The target is an SMI1/KNR4 family protein from Streptomyces.

Target sequence: MEVAESWAVIEHWISRNAVAEQLPSGASVVEMDELQEDMPVHIPQDLRSSLRRHNGTGETEIIPPAFTLWGTRRILSEYVSEPFQSERVYIPIGSMGPNVLAVDSRSDRLARYDPHYGFYAREEEVFSSSFGDILAAVATAISGSSSTLHVSPNEAWRATKGVGHAEGYLVWEDS

The starting design is a minibinder of 65 residues: MSFPERRRERDLRYSKQFFERFLRDNPGASEEEAQRYLRIIAESFGLLEYFDDIWNEIAPRFFGR

Backbone model:
């Protein structure tokens, strides 16, 4: 599934189930050019295509359990700061608390940064994939009858529409 | 409870889980190292005002106090 198709599926679900989530508009050509200008590494095409459609996800936690994706400005500011300044092959793309989600520019595969453990790749099937692949997995799960994403044999997250206090928001619930 | 308040409760729970995992994985860590890591966690979640609450709930079980 291409990035544009994945986003179309996600956008459709949000428009029907999570109307308070507001996805940013896409990054401009100028914003993308400015990002690439300060990076000595190639930005993978799937990440570039995604940023051109949505310049990050704002407060929308699009990747379970609670990762938001960053826009070009924050990607760049984190890239030129520690710890990424010392490990330039990693492109930071989003976060959940202290955990930063990144792309290893050498393989186009996802990696993680944790302030204690440093840079590492999760061996779990979903989080060891490319950015485009995890976005497609989210799209497939959110549109499926179970609404469930299996990130590993022992970890699954169900996309729900919020109720009560969370009405209008996407909520990932541990399954 | 509003959605921001419910998210704060979740983020507090995550902060405690991250901190407790650090202490379990690093039994030789000094109190100073643990305090530095908890500060990073709390700042990352925007919960620095809860630093003492998290510390007092979790740390005594690991530092014998």
């Amino acid at each position: 599934m291409e990035v544009a198709e994945s986003w179309a599926v996600i956008e459709h679900w949000i428009s029907r189930n999570a109307v308070a989530e507001q996805l940013p508009s896409g990054a401009s050509v100028v914003e993308m050019d400015e990002l690439q200008e300060d990076m000595p590494v190639h930005i993978p095409q799937d990440l570039r295509s995604s940023l051109r459609r949505h310049n990050g996800t704002g407060e929308t936690e699009i990747i379970p359990p609670a990762f938001t994706l960053w826009g070009t400005r924050r990607i760049l500011s984190e890239y030129v700061s520690e710890p990424f300044q010392s490990e330039r092959v990693y492109i930071p793309i989003g976060s959940m608390g202290p955990n930063v989600l990144a792309v290893d520019s050498r393989s186009d595969r996802l990696a993680r940064y944790d302030p204690h453990y440093g840079f590492y790749a999760r061996e779990e099937e979903v989080f060891s994939s490319s950015f485009g692949d995890i976005l497609a997995a989210v799209a497939t799960a959110i549109s499926g009858s179970s609404s469930t994403l299996h990130v590993s044999p022992n970890e699954a997250w169900r996309a729900t529409k919020g109720v009560g206090h969370a009405e209008g928001y996407l909520v990932w619930e541990d399954s | 409870m509003s959605f921001p308040e419910r998210r704060r409760e979740r983020d507090l729970r995550y902060s405690k889980q991250f901190f407790e995992r650090f202490l379990r994985d690093n039994p030789g860590a000094s109190e100073e190292e643990a305090q530095r890591y908890l500060r990073i966690i709390a700042e990352s979640f925007g919960l620095l005002e809860y630093f003492d609450d998290i510390w007092n709930e979790i740390a005594p079980r690991f530092f014998g106090r």

The site on the target consists mostly of loops. It offers an acidic patch (E21, E59, E61), a cluster of rings and small nonpolar side chains (H165, A166, Y169, V171), a surface formed by A66 and M96 to N99, and a stretch from P115 to Y117.

In the starting binder, M1 and F3 meet the cluster around target H165. Further along helix 1, R7 and R10 pair with the acidic patch, F18 rests on target P98 and N99, and F22 and D25 reach target H116 and Y117, respectively. Binder N26 follows in a loop, and helix 2 sets Y37 and I40 against target P115, and S44 and F45 against target G97 and P98.

All structures and effects on binding described here are computed predictions, not laboratory measurements. Each candidate is made from the incumbent, the best design so far, and compared with it.

## Candidate 1: position 26

The predicted affinity of the variant with N to Y at position 26, set against the incumbent, comes out about even. Binder N26 hydrogen-bonds to target H116, whereas the tyrosine packs against that histidine. One kind of contact seems to compensate for the other, and N26 stays.

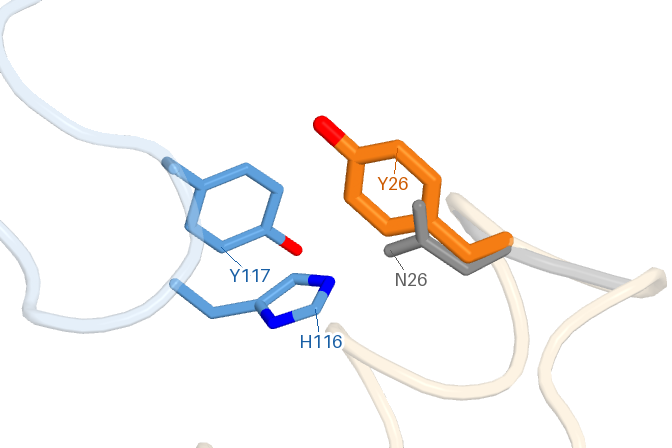
N to Y at position 26, with the old binder laid onto the new pose, the old side chain gray, the new one orange, and target H116 and Y117 blue. The close-ups each come from a single predicted structure, whose polar contacts are dashed; a bond that most other predictions lack is treated as absent in the text.

## Candidate 2: position 3

It would seem that F to T at position 3 leaves predicted affinity for the target lower. Binder F3 lies against target H165, A166 and Y169, and its backbone hydrogen-bonds to that of H165. The variant cannot be placed reliably, perhaps because threonine is too small to cover this cluster. F3 is retained.

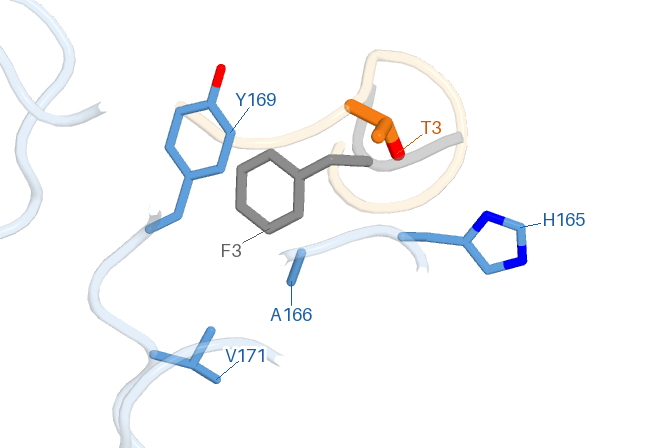
F to T at position 3, overlaid on the earlier pose beside target H165, A166 and Y169.

## Candidate 3: position 37

Once Y to M at position 37 is introduced, the modelled interaction with the target strengthens. Binder Y37 contacts target P115 and H116, while methionine keeps only P115, and the backbone hydrogen bond from binder F3 to target H165 also disappears. A flexible nonpolar chain may fit the proline better, but the contacts do not explain the gain. This candidate becomes the incumbent.

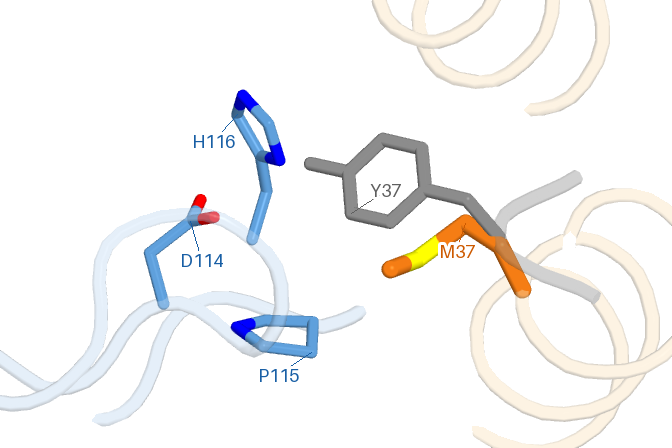
Y to M at position 37, with target D114, P115 and H116.

## Candidate 4: position 18

Adding F to M at position 18 is expected to make binding little different. Both side chains rest on target P98, which suggests that a sizeable hydrophobic group serves here without having to be aromatic. The incumbent keeps F18.

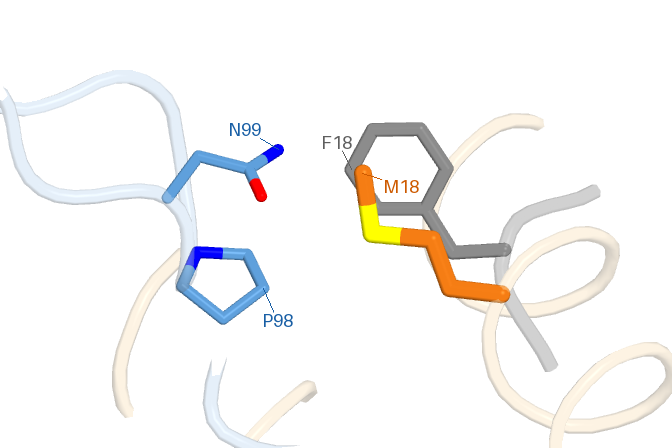
F to M at position 18, beside target P98 and N99.

## Candidate 5: positions 3, 26 and 37

This candidate combines F to Y at position 3, N to L at position 26 and M to S at position 37. Its computed affinity comes out far behind the incumbent's, and no dependable pose emerges.

In the incumbent, F3 touches target A166 and Y169, N26 hydrogen-bonds to target H116, and M37 covers target P115. A leucine side chain cannot hydrogen-bond, and serine offers little nonpolar surface, but the loss cannot be assigned to any one substitution. The set is discarded.

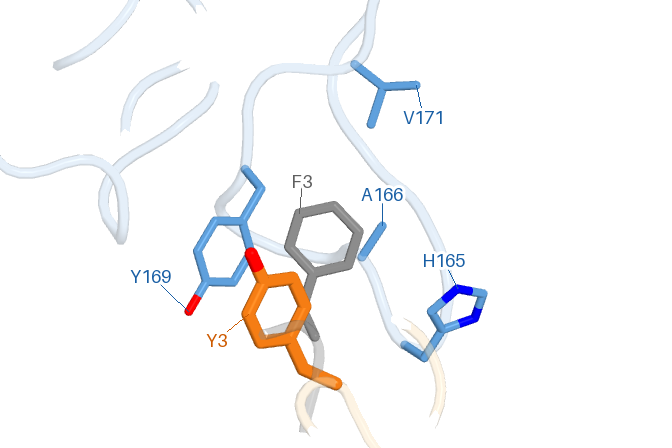
F to Y at position 3, superimposed on the earlier pose near target H165, A166 and Y169.

## Candidate 6: position 7

It would seem that R to K at position 7 leaves predicted affinity about where it was. In the incumbent, R7 forms salt bridges with target E21 and E61, lies along E61 and hydrogen-bonds to the backbone of E59. Lysine preserves just the E61 bridge, so a positive charge reaching the acidic patch may be what matters most. R7 remains.

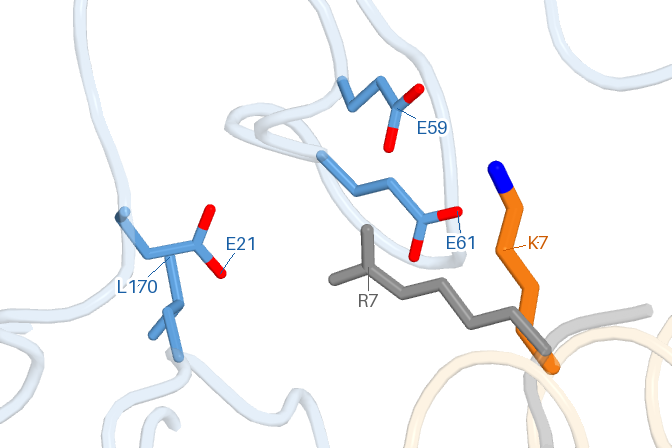
R to K at position 7, with target E21, E59 and E61.

## Candidate 7: position 10

Once R to H at position 10 is introduced, the predicted interaction weakens sharply. Binder R10 makes a salt bridge with target E61, and the histidine variant has no well-defined placement. Being shorter and mostly uncharged at neutral pH, histidine probably cannot sustain the pairing. The incumbent stands.

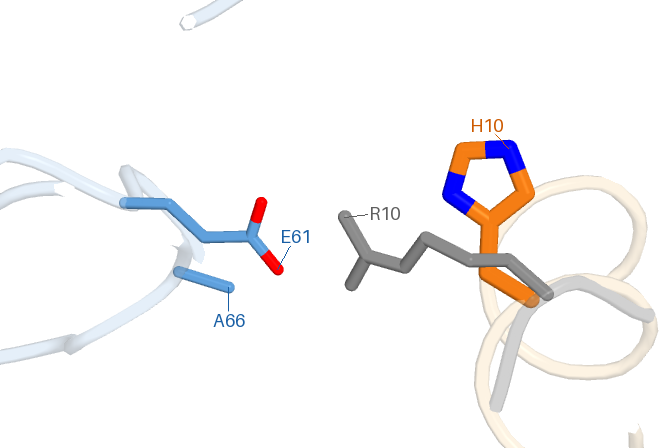
R to H at position 10, laid onto the earlier pose with target E61 and A66.

## Candidate 8: position 44

Adding S to L at position 44 is predicted to make binding much weaker. Binder S44 sits against target G97 and P98, and with leucine the arrangement of the complex becomes uncertain. Glycine lets a helix approach closely, so there is plausibly no room for a bulky side chain opposite it. Leucine is not adopted.

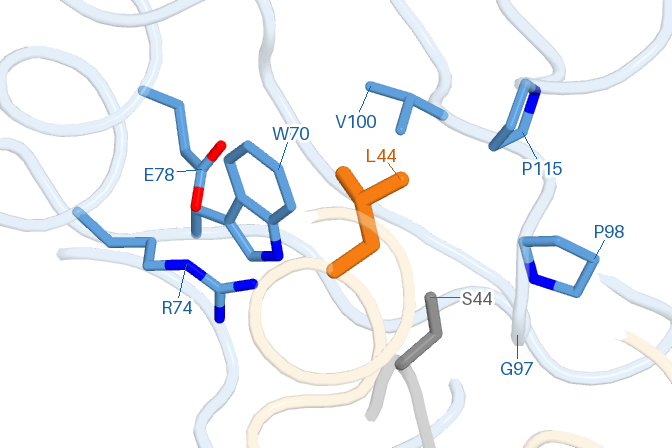
S to L at position 44, among target residues including G97, P98 and V100.

## Candidate 9: position 22

With F to L at position 22, predicted affinity falls far behind that of the incumbent. Binder F22 leans on target H116, whereas the variant finds no convincing pose. Leucine is also hydrophobic, so the size or flat face of the phenyl ring may be what suits the histidine. F22 stays.

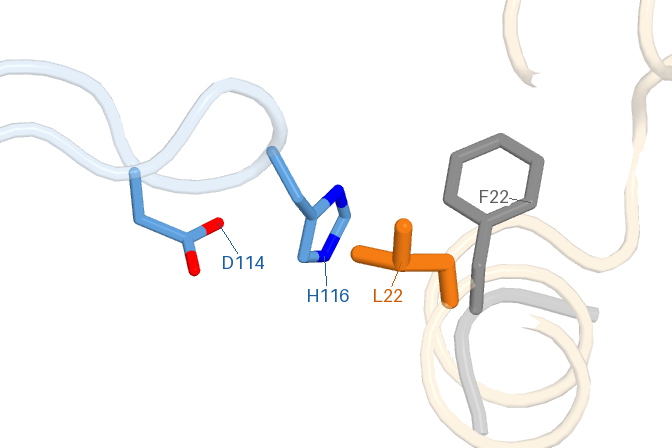
F to L at position 22, overlaid on the earlier pose next to target D114 and H116.

## Candidate 10: position 3

On its own, F to Y at position 3 appears to leave computed affinity higher. The incumbent's F3 contacts target A166 and Y169, and tyrosine reaches H165 as well. A slightly extended aromatic side chain likely covers more of the cluster, consistent with threonine's poorer showing.

Y3 is carried forward. The same substitution is part of candidate 5, which shows how a combination can conceal a useful change.

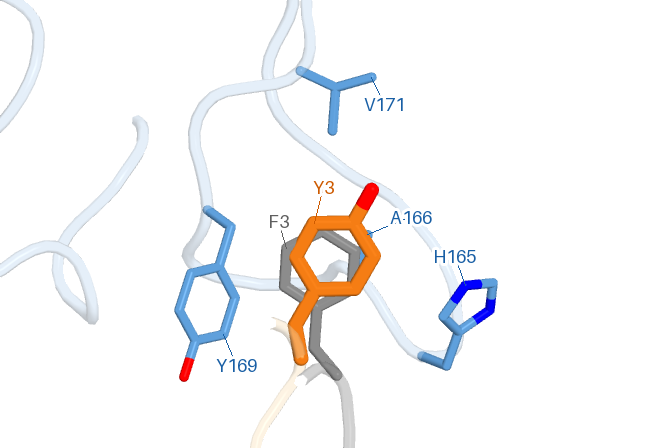
F to Y at position 3, with target H165, A166, Y169 and V171.

## Candidate 11: positions 4, 10 and 22

Once P to A at position 4, R to K at position 10 and F to W at position 22 are introduced, the modelled interaction weakens greatly. Beforehand, binder P4 touches target E59 and Y169, R10 pairs with target E61, and F22 meets target H116. Afterwards, the pose is too uncertain to read.

Lysine keeps the charge and tryptophan the aromatic character, but both alter the geometry, and losing the proline may also count. The causes cannot be separated, and all three substitutions are dropped.

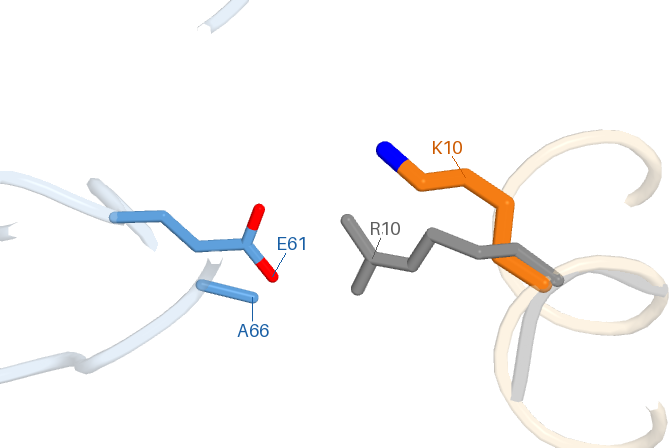
R to K at position 10, superimposed on the earlier pose beside target E61 and A66.

## Candidate 12: position 18

Adding F to S at position 18 is expected to make binding far weaker. Binder F18 covers target P98, and the serine variant cannot be positioned with confidence. Since methionine is tolerated, the likely cause is the loss of side-chain bulk and nonpolar surface against the proline. F18 is kept.

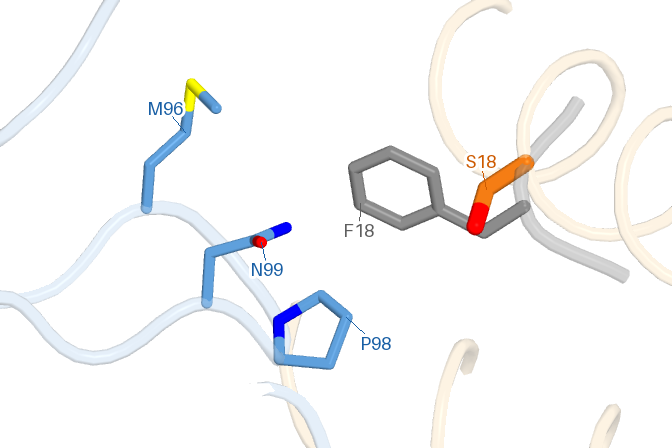
F to S at position 18, near target M96, P98 and N99.

## Candidate 13: position 6

The predicted affinity of the variant with R to W at position 6 comes out ahead of the incumbent's. Binder R6 contacts only target H165, while tryptophan spreads over H165, A166 and V171. Elsewhere, binder M1 gains contact with target H165, and binder P4 loses contact with target Y169. The broad indole ring presumably suits this partly nonpolar surface better than a charged chain does. W6 joins the incumbent.

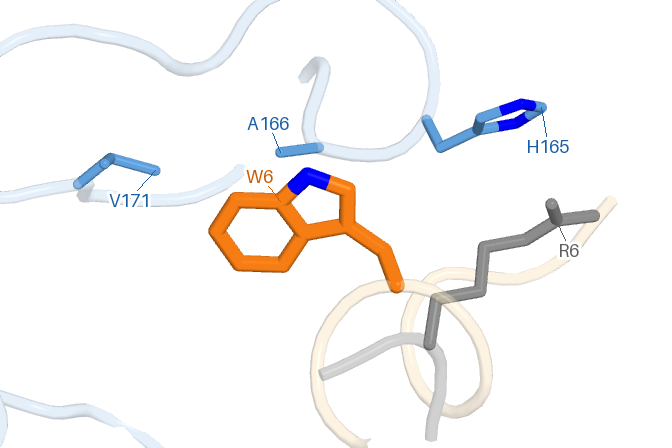
R to W at position 6, with target H165, A166 and V171.

## Candidate 14: position 7

It would seem that R to N at position 7 leaves modelled affinity much lower. Binder R7 now forms salt bridges with target E59 and E61 and hydrogen-bonds to the E59 backbone; asparagine yields no trustworthy pose. Together with the tolerance of lysine, this suggests that the position needs a long, positively charged side chain. R7 stays.

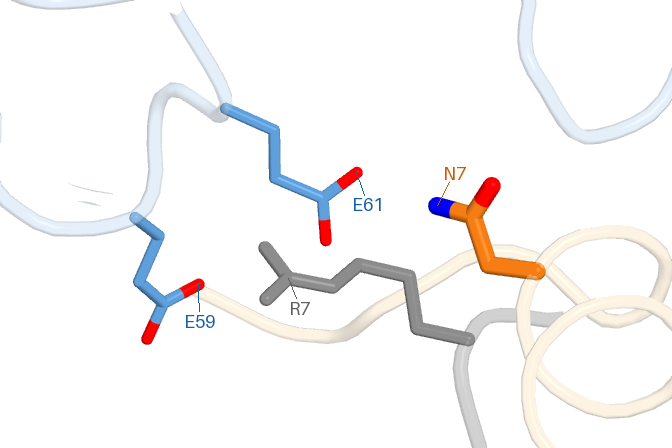
R to N at position 7, beside target E59 and E61.

## Candidate 15: position 18

Once F to D at position 18 is introduced, the computed interaction weakens. Where binder F18 packs against target P98, aspartate only grazes P98 and H116, and binder N26 loses its hydrogen bond to target H116. A short, charged group is probably a poor partner for proline, though the contacts do not explain why it costs less than serine. The incumbent is unchanged.

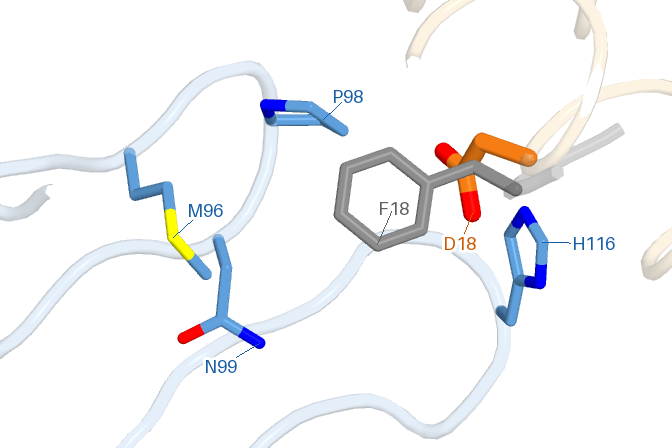
F to D at position 18, with target M96, P98, N99 and H116.

## Candidate 16: positions 14, 44 and 55

Adding Y to W at position 14, S to G at position 44 and W to F at position 55 is predicted to make binding tighter. Binder Y14 only brushes target A66, whereas W14 settles onto A66 and M96. Binder G44 makes lighter contact with target G97 and P98 than serine does, and position 55, in helix 3, has no consistent target contact with either side chain.

The added nonpolar packing at position 14 is a plausible contributor, but no candidate isolates it. All three substitutions pass into the incumbent.

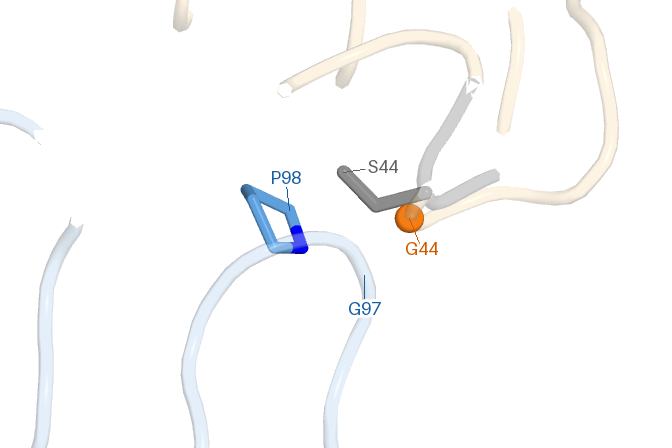
S to G at position 44, next to target G97 and P98.

## Candidate 17: positions 2, 10 and 18

With S to Q at position 2, R to Y at position 10 and F to W at position 18, predicted affinity comes out far behind. In the incumbent, S2 skims target H165, R10 pairs with target E61, and F18 rests on target P98. The variant has no reliable pose. Removing the charge at position 10 echoes candidate 7, but tryptophan might also crowd the proline, and the effects cannot be disentangled. None is kept.

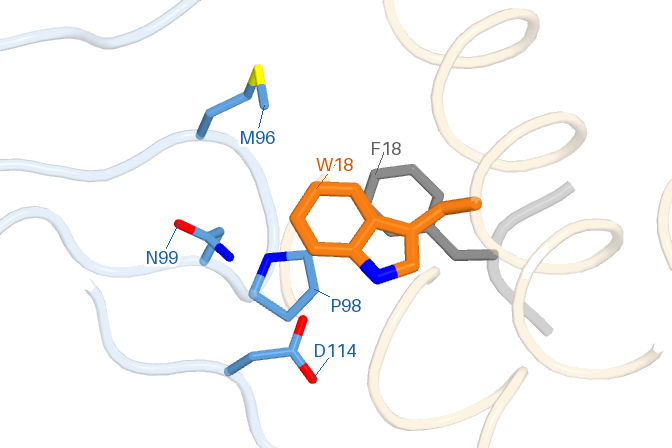
F to W at position 18, with target M96, P98, N99 and D114.

## What the predictions favor

The best design overall is candidate 16: MSYPEWRRERDLRWSKQFFERFLRDNPGASEEEAQRMLRIIAEGFGLLEYFDDIFNEIAPRFFGR

It carries F to Y at position 3, R to W at position 6, Y to W at position 14, Y to M at position 37, S to G at position 44 and W to F at position 55. Its interface is modelled with confidence, and its predicted binding is far better than that of the starting design.

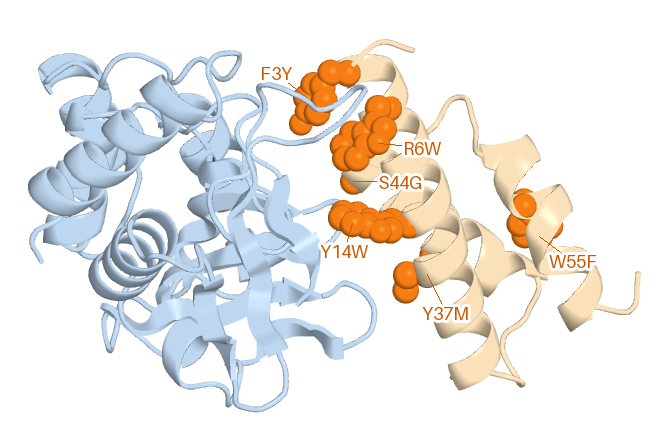
The whole final complex, with the target pale blue, the binder pale orange and the side chains that differ from the start as orange spheres.

Helix 1 carries most of the interface. The predictions favor large aromatics, binder Y3 and W6, over the target cluster of H165, A166, Y169 and V171. They favor long, positive side chains at positions 7 and 10, facing target E61: arginine or lysine serves at 7, while only arginine is supported at 10. Binder position 18 does best with phenylalanine or methionine against target P98, and position 22 with phenylalanine against target H116. Binder W14, on target A66 and M96, is favored as part of a combination.

In helix 2, the predictions prefer methionine at position 37, which in the final model touches both target P115 and H116, and a small residue at position 44, opposite target G97 and P98. Loop position 26 accepts asparagine or tyrosine. Binder M1, D25, I40 and F45 also contact the target but are never varied, so their preferences are unknown.

The changes to avoid, on these predictions, are short, uncharged residues at positions 7 and 10, loss of the ring at 3 or 22, small polar or acidic residues at 18, and bulk at 44.